# A nanobody's interface with a Christensenellaceae metallopeptidase

The target was a metallopeptidase family protein from a Christensenellaceae bacterium.

Target sequence: MNIDCFVSTVENLCQKLPDKIFEGLNLGIGISEEIKLHPKTKKHKAPLYIFGEYRYGIHTGCGILLYYGSFINAYPGISEELLKKKIEETLKHELMHHLETQAGERKLAIADAMRLKGYCDT

Starting nanobody, numbered sequentially rather than by an antibody scheme: QVQLQESGGGLVQAGGSLRLSCAASGTNLRLHPTGWYRQAPGKEREFVATINLLNITNYADSVKGRFTISRDNAKNTVYLQMNSLKPEDTAVYYCAVDLELSDEPDYWGQGTQVTVSS

The predicted pose of the binder on its target:
Amino acid sequence: MNIDCFVSTVENLCQKLPDKIFEGLNLGIGISEEIKLHPKTKKHKAPLYIFGEYRYGIHTGCGILLYYGSFINAYPGISEELLKKKIEETLKHELMHHLETQAGERKLAIADAMRLKGYCDT
Amino acid sequence: QVQLQESGGGLVQAGGSLRLSCAASGTNLRLHPTGWYRQAPGKEREFVATINLLNITNYADSVKGRFTISRDNAKNTVYLQMNSLKPEDTAVYYCAVDLELSDEPDYWGQGTQVTVSS
């Protein structure tokens, strides 16, 4: 699977999902051509590939990074159908992190507001 | 080596329009969040707009409805259409790309001056 096909696969998968899932994902989805290995690769017989990461910055916002190089190198001889399923699994996993982060951010904002009220009342 | 080159800045009267361009080499802008930032004299650099793979765009509140970011993948170029310009839009405008989705963009252009007169 070349990178243009990989990009099209990601775009098609996102079109099937509700728009609400992407709210607050202001950086959207980035694609790295690099291979990303897990730091624990030393302890294993084979490379531990990282396929995706949920990224957030206080100043830049939230995004998902997919490692195209990792997908291509982790699954030699895989059918295109099975590779698309691996891409889908990774994307949905990272989107779950986004949803969890949004829920956590709302809880933190409420807690901070309650603390500020406490300071002002004392 | 990633290189970004901005162009299209200049002097314009309030209410006028400008279109900035950012041409990239050494990376495919389609793959990465790319955007515009600006810095006025004596101020910190601030976010203006971004565009990503899904064509999801985000804007600073101060420019929303007046500025439009777009991308031409064939030219590997990102644009900022600036309409209804105000004197407070006066700044050096920077193109930037975020390869790592980090807290700051990884690569920056040299900047292009935009000056809006009253």

Every structure and every effect on binding described here came from a computational assessment of the interface, not from an experiment.

## CDR2 and CDR3 side chains

The L53H edit in CDR2 decreased predicted affinity relative to the starting design, which remained the parent. Binder Leu53 had rested against Ile29 in a target strand, whereas the histidine variant could not be placed reliably. A polar, flat ring may have been a poor substitute for leucine beside this aliphatic residue.

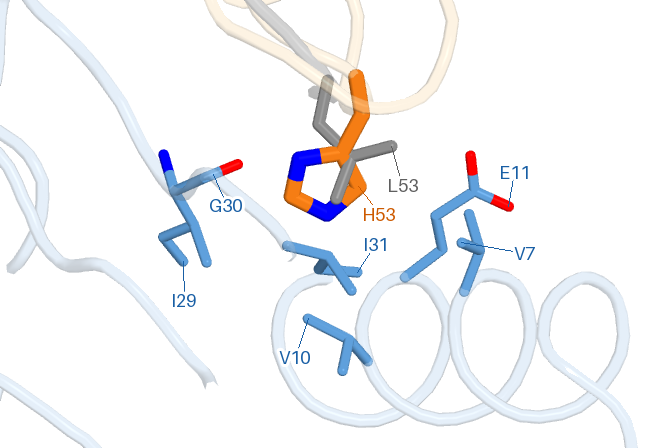
L53H near target Val7, Glu11, Ile29 and Ile31, with the old side chain gray, the new one orange and target residues blue. In every panel, a dashed line is a polar contact in that particular model; some don't hold up in repeat predictions, and the text doesn't count them.

In CDR3, D103L was predicted to impair binding. The parent's Asp103 had hydrogen-bonded to the backbone of target Ile58 and lain against His59. Leucine's side chain cannot form hydrogen bonds, a plausible cost, although the variant's model was too uncertain to show its contacts.

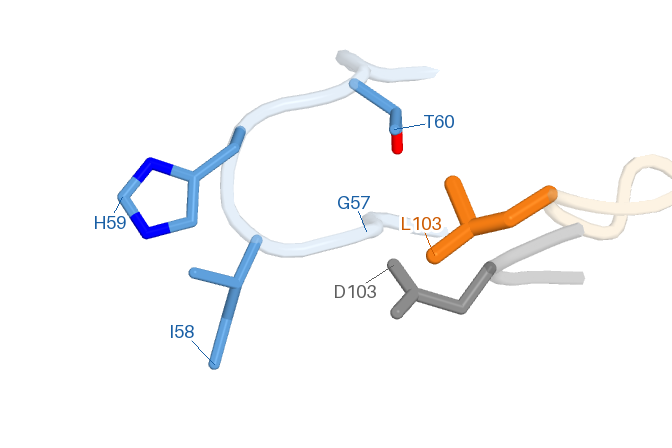
D103L beside target Ile58, His59 and Thr60.

The L101Y variant was a poorer predicted binder. Leu101 of CDR3 had nestled among target Arg55, Gly63, Ile64 and Leu65. No dependable structure emerged with tyrosine, whose larger, rigid ring and hydroxyl perhaps did not fit where leucine had.

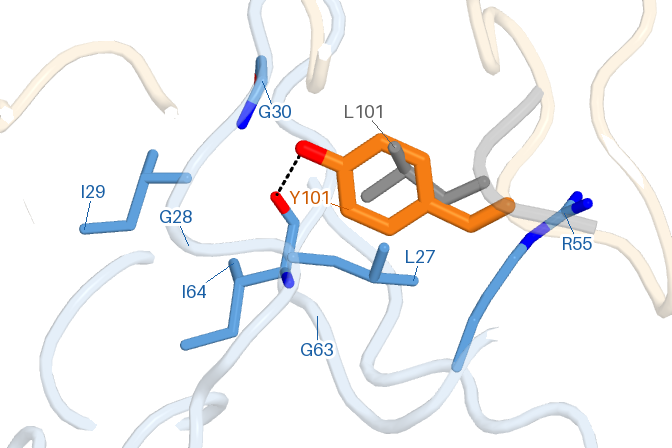
L101Y with target Leu27, Arg55, Gly63 and Ile64.

Next door, E100I was computed to be unfavorable. Binder Glu100 had used its backbone to hydrogen-bond with target Arg55, while its charge sat near the like charge of target Glu34. Isoleucine removed that charge but left the binding geometry unresolved, so any relief from repulsion was apparently outweighed.

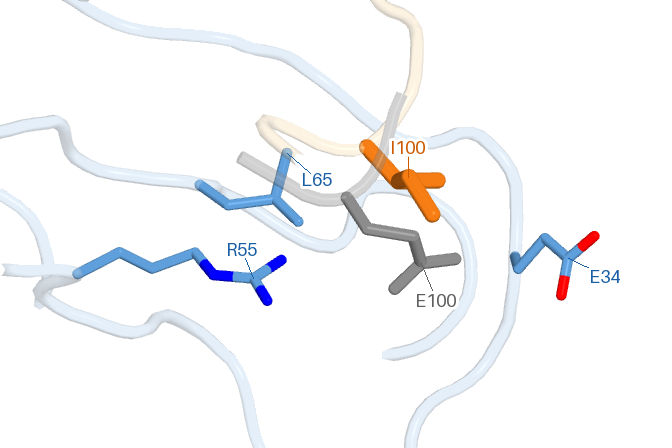
E100I near target Glu34, Arg55 and Leu65.

## Charged positions in CDR1 and CDR3

R30A, in CDR1, was expected to hurt binding. The parent's Arg30 had met a target helix, lying against Val7 and forming a salt bridge with Glu11. Alanine has neither the reach nor the charge for this double role, which probably explains the loss, though its own contacts could not be established.

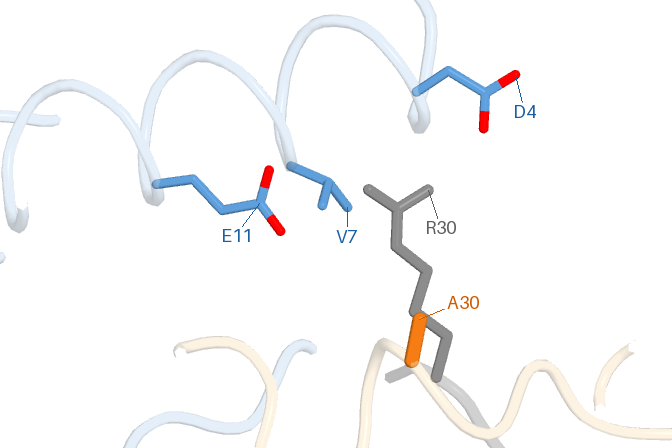
R30A facing target Asp4, Val7 and Glu11.

With E100T, predicted affinity was essentially unchanged, and the parent was retained. Threonine only grazed target Arg55 and Leu65, without glutamate's backbone hydrogen bond or its charge near target Glu34. Losing an attraction and a repulsion together may have balanced out, with this small polar residue better tolerated than isoleucine.

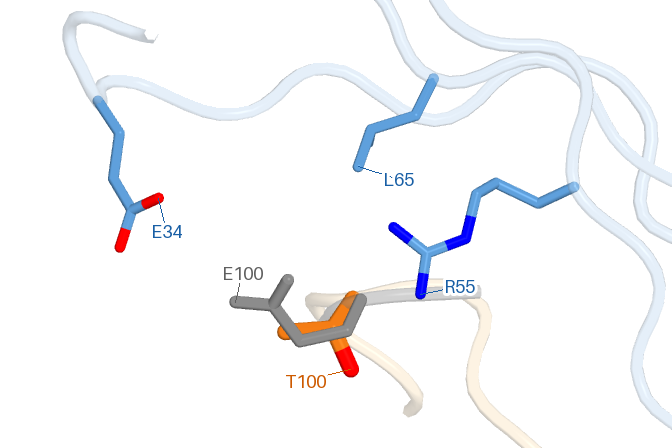
E100T near target Glu34, Arg55 and Leu65.

Predicted affinity decreased with D103E. The edit kept the charge and added one methylene, yet yielded no trustworthy model of the complex. The extra length might have disturbed aspartate's contacts with target Ile58 and His59, or carried the charge somewhere less suitable.

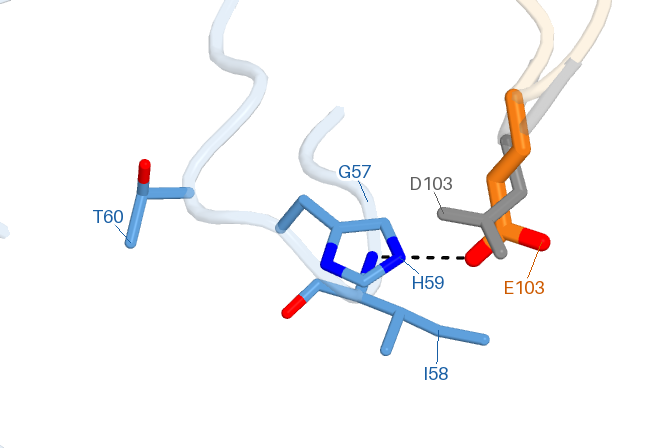
D103E beside target Ile58, His59 and Thr60.

## Around the target's Leu27 loop

P33L, in CDR1, greatly increased predicted affinity, and this variant became the parent. Both proline and leucine contacted target Leu27. Elsewhere, binder Ile56 gained a contact with target Asn26, and binder Glu100 hydrogen-bonded to target Ser32 and met Leu65. Leucine offers more nonpolar surface and lifts proline's backbone constraint, which may have let the binder settle more closely.

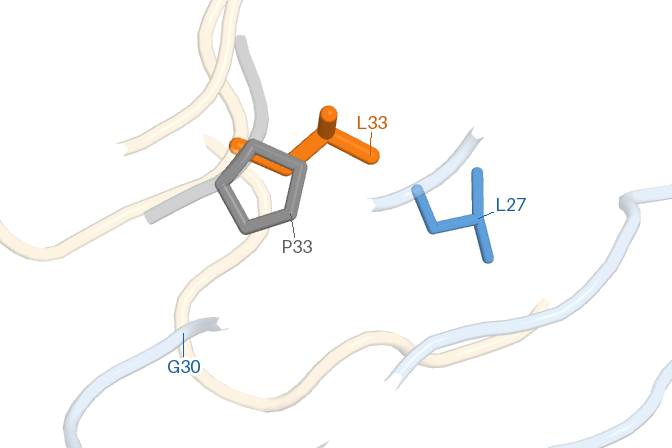
P33L with target Leu27 and Gly30.

On this new parent, I56R in CDR2 was predicted to impair binding. Arginine traded isoleucine's contact with target Asn26 for a salt bridge to Asp19 and contact with Phe22. Meanwhile, binder Leu53 shifted from target Ile29 to Val7, binder Leu54 lost target Phe22, and binder Glu100 lost its bond to target Ser32. The new ion pair seemingly did not repay this disruption.

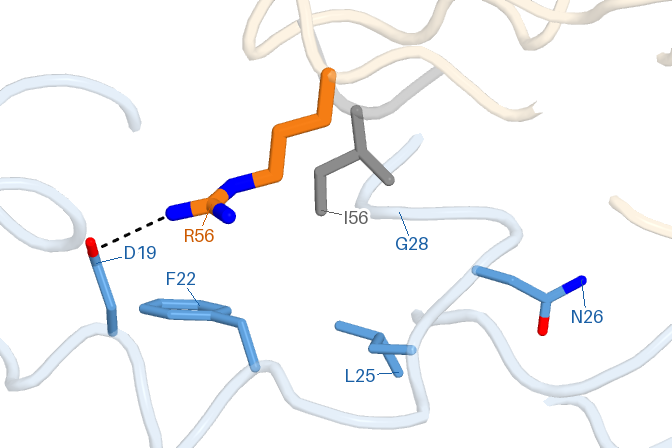
I56R among target Asp19, Phe22, Leu25 and Asn26.

D103Q gave a better predicted binder and was carried forward. In the P33L parent, Asp103 had only brushed target Thr60, whereas glutamine lay against both Leu27 and Thr60 and hydrogen-bonded to the latter. A long, neutral, polar side chain appeared to suit this site, consistent with the losses for leucine and glutamate, although those were tried on the earlier parent.

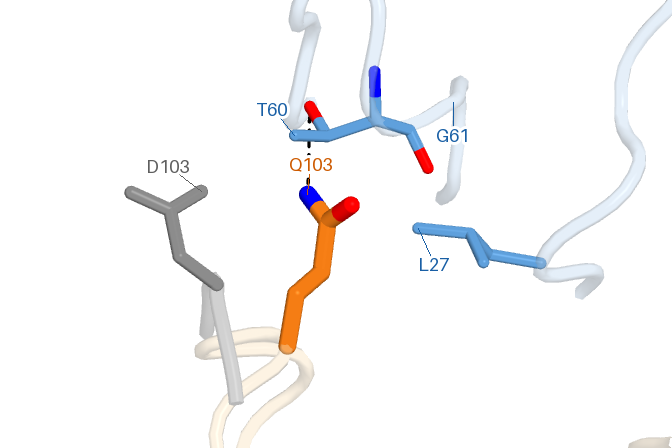
D103Q with target Leu27, Thr60 and Gly61.

## The target's Ile29 strand and Thr60 loop

The L53V edit sharply decreased predicted affinity. By now binder Leu53 contacted target Glu11, Ile29 and Ile31, spanning helix and strand, while the valine variant had no reliable placement. Together with the histidine result, this suggested a need for both leucine's reach and its aliphatic character.

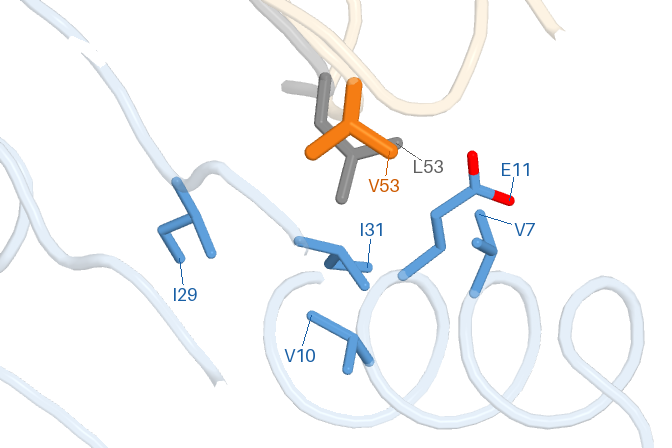
L53V near target Glu11, Ile29 and Ile31.

In CDR1, L31V was computed to be unfavorable. The backbone-to-backbone hydrogen bond with target Ile31 survived, but the side chain gave up target Ile3, Ile31 and Glu33 and touched Val7 instead. The shorter valine probably could not cover the surface that leucine had.

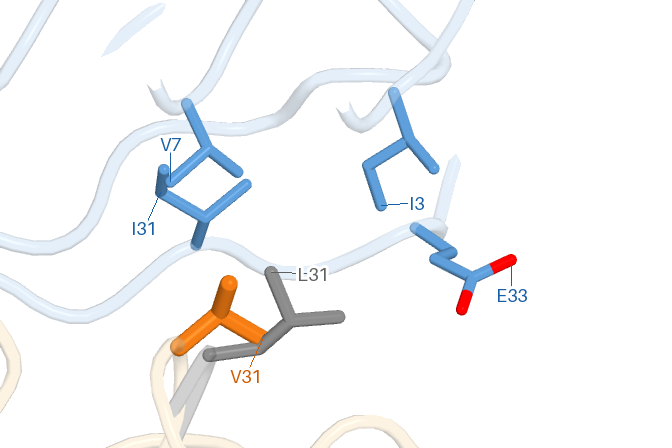
L31V with target Ile3, Val7, Ile31 and Glu33.

Q103T was expected to hurt binding. Threonine made only a glancing contact with target Thr60, losing glutamine's hydrogen bond there and its contact with target Leu27. A neutral polar group was apparently insufficient without the length to deliver it.

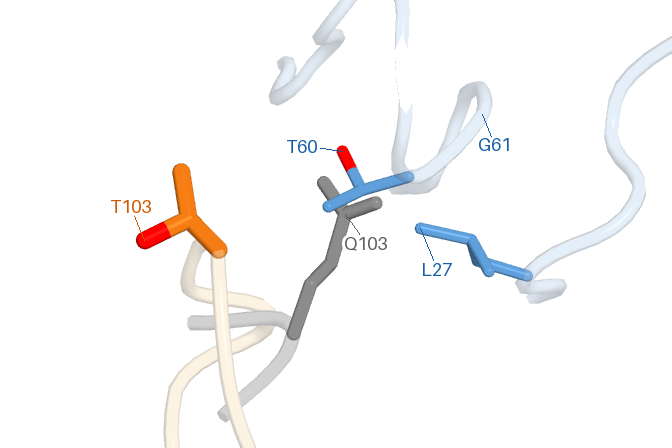
Q103T with target Leu27, Thr60 and Gly61.

The CDR2 variant L54M was a much poorer predicted binder. Methionine met the same target residues as leucine, namely Cys14, Phe22 and Ile29, so the contacts did not explain the result. One possibility is that this hydrophobic patch favored a compact, branched side chain over a flexible, linear one.

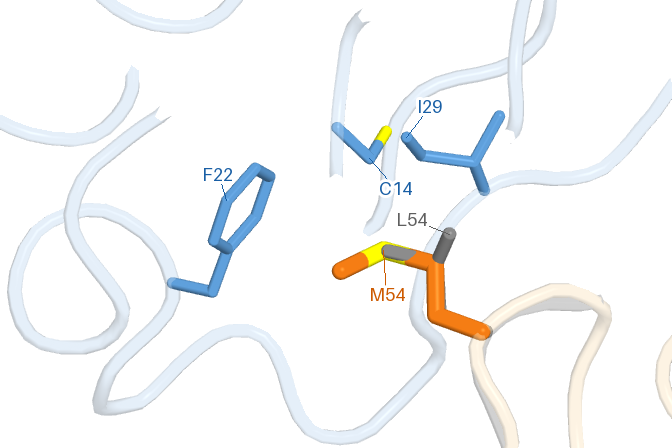
L54M against target Cys14, Phe22 and Ile29.

## Near target Leu65 and Gly28

Predicted affinity increased with L99Y in CDR3, and the edit joined the parent. Like leucine, tyrosine scarcely reached target Leu65, so its own contacts offered no explanation. In CDR2, Asn52 gained a hydrogen bond to the backbone of target Ile29 while losing packing against Leu27. Binder Leu54 exchanged target Phe22 and Ile29 for Glu11, and binder Ile56 gained target Gly28. The benefit may therefore have been indirect.

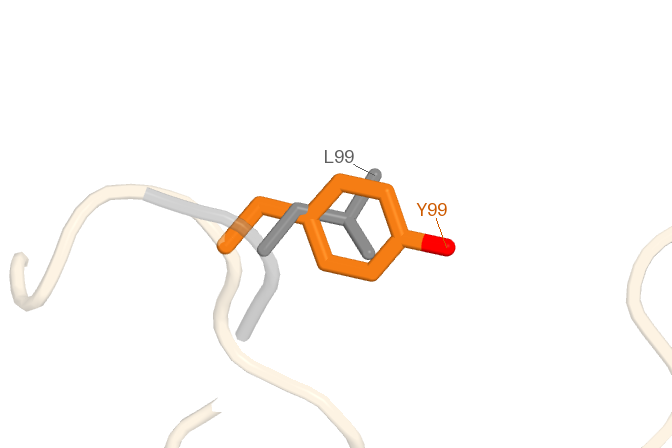
L99Y, with no target residue close enough to be drawn.

I56V was computed to be strongly unfavorable. The parent's Ile56 had lain against target Leu25 and Gly28, but valine merely skimmed Leu25, and binder Gln103 lost its hydrogen bond to the backbone of target Thr60. With arginine also disfavored, the site seemed to need a nonpolar side chain of about isoleucine's size.

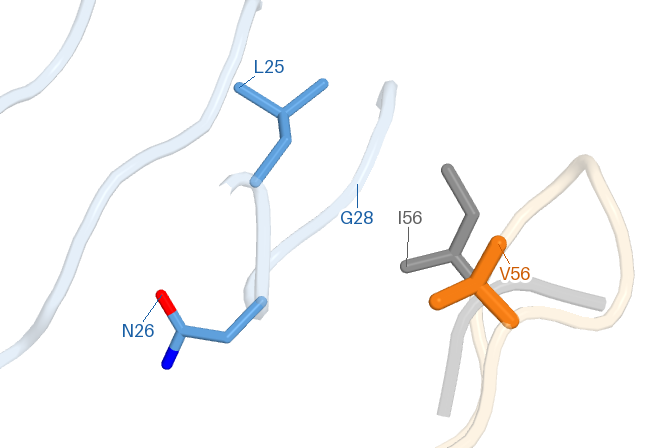
I56V beside target Leu25, Asn26 and Gly28.

N52L, also in CDR2, was predicted to impair binding severely. Asparagine had touched target Gly28 and hydrogen-bonded to the backbone of Leu27 and Ile29. Leucine lay along target Gly28, Ile29 and Gly30 without those bonds, and binder Arg30 switched its salt bridge from target Glu11 to Asp4. Covering backbone polar groups without offering them a partner was probably costly.

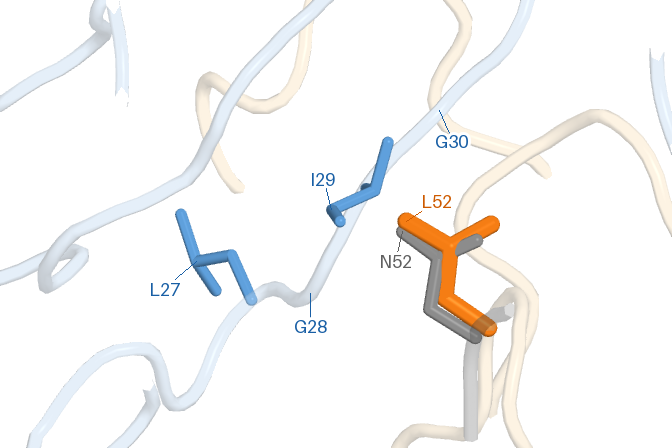
N52L along target Leu27, Gly28, Ile29 and Gly30.

With E100L, predicted affinity decreased markedly. The backbone hydrogen bond to target Arg55 persisted, and binder Asn52 and Ile56 even gained packing against target Leu27 and Asn26, respectively, leaving the loss unexplained by contacts. Since isoleucine had also been unfavorable and threonine neutral, the position may have preferred a polar side chain.

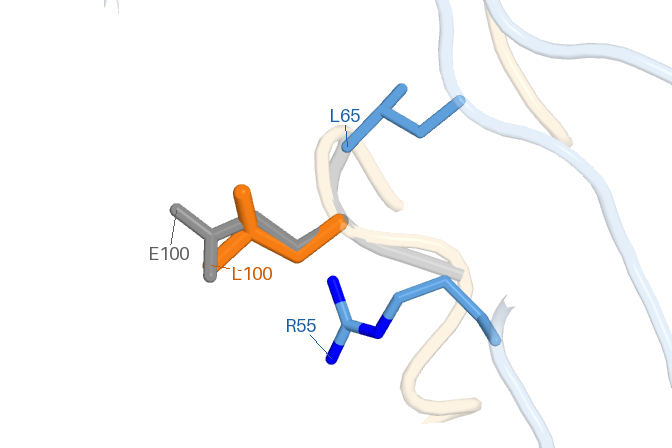
E100L near target Arg55 and Leu65.

## The whole interface

The best design combined P33L, L99Y and D103Q. It was a far better predicted binder than the start, and its interface was modelled with confidence.

Final sequence: QVQLQESGGGLVQAGGSLRLSCAASGTNLRLHLTGWYRQAPGKEREFVATINLLNITNYADSVKGRFTISRDNAKNTVYLQMNSLKPEDTAVYYCAVDYELSQEPDYWGQGTQVTVSS

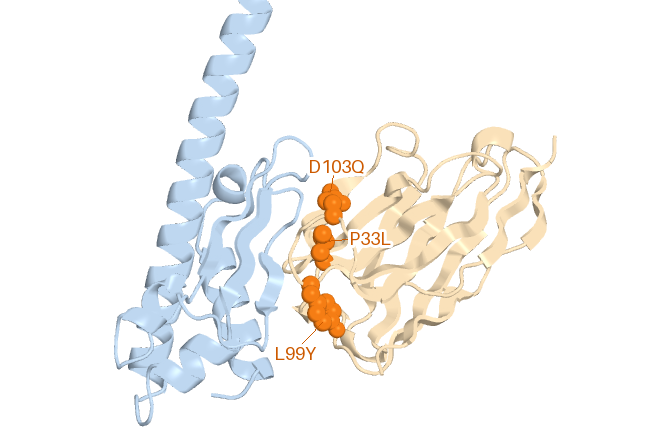
The final complex, with the target pale blue, the binder pale orange and the side chains changed by P33L, L99Y and D103Q as orange spheres.

The predictions favored aliphatic side chains of well-matched size: binder Leu31, Leu53 and Leu54 on the target's helix and adjoining strand, Leu33 on target Leu27, Ile56 on target Leu25 and Gly28, and Leu101 against target Arg55 and Gly63 to Leu65. Tyrosine was preferred at binder position 99, for no clear local reason.

Among polar residues, they favored binder Arg30 paired with target Glu11, Asn52 bonded to the target backbone at Leu27 and Ile29, and a long, neutral Gln103 reaching target Thr60. Binder position 100 accepted glutamate or threonine.

The predictions argued against shortening binder residues 30, 31, 53, 56 or 103, placing aliphatic groups at 52, 100 or 103, or introducing histidine at 53, methionine at 54 or tyrosine at 101. They also disfavored an arginine at 56, whose added salt bridge came with the loss of neighboring hydrophobic contacts.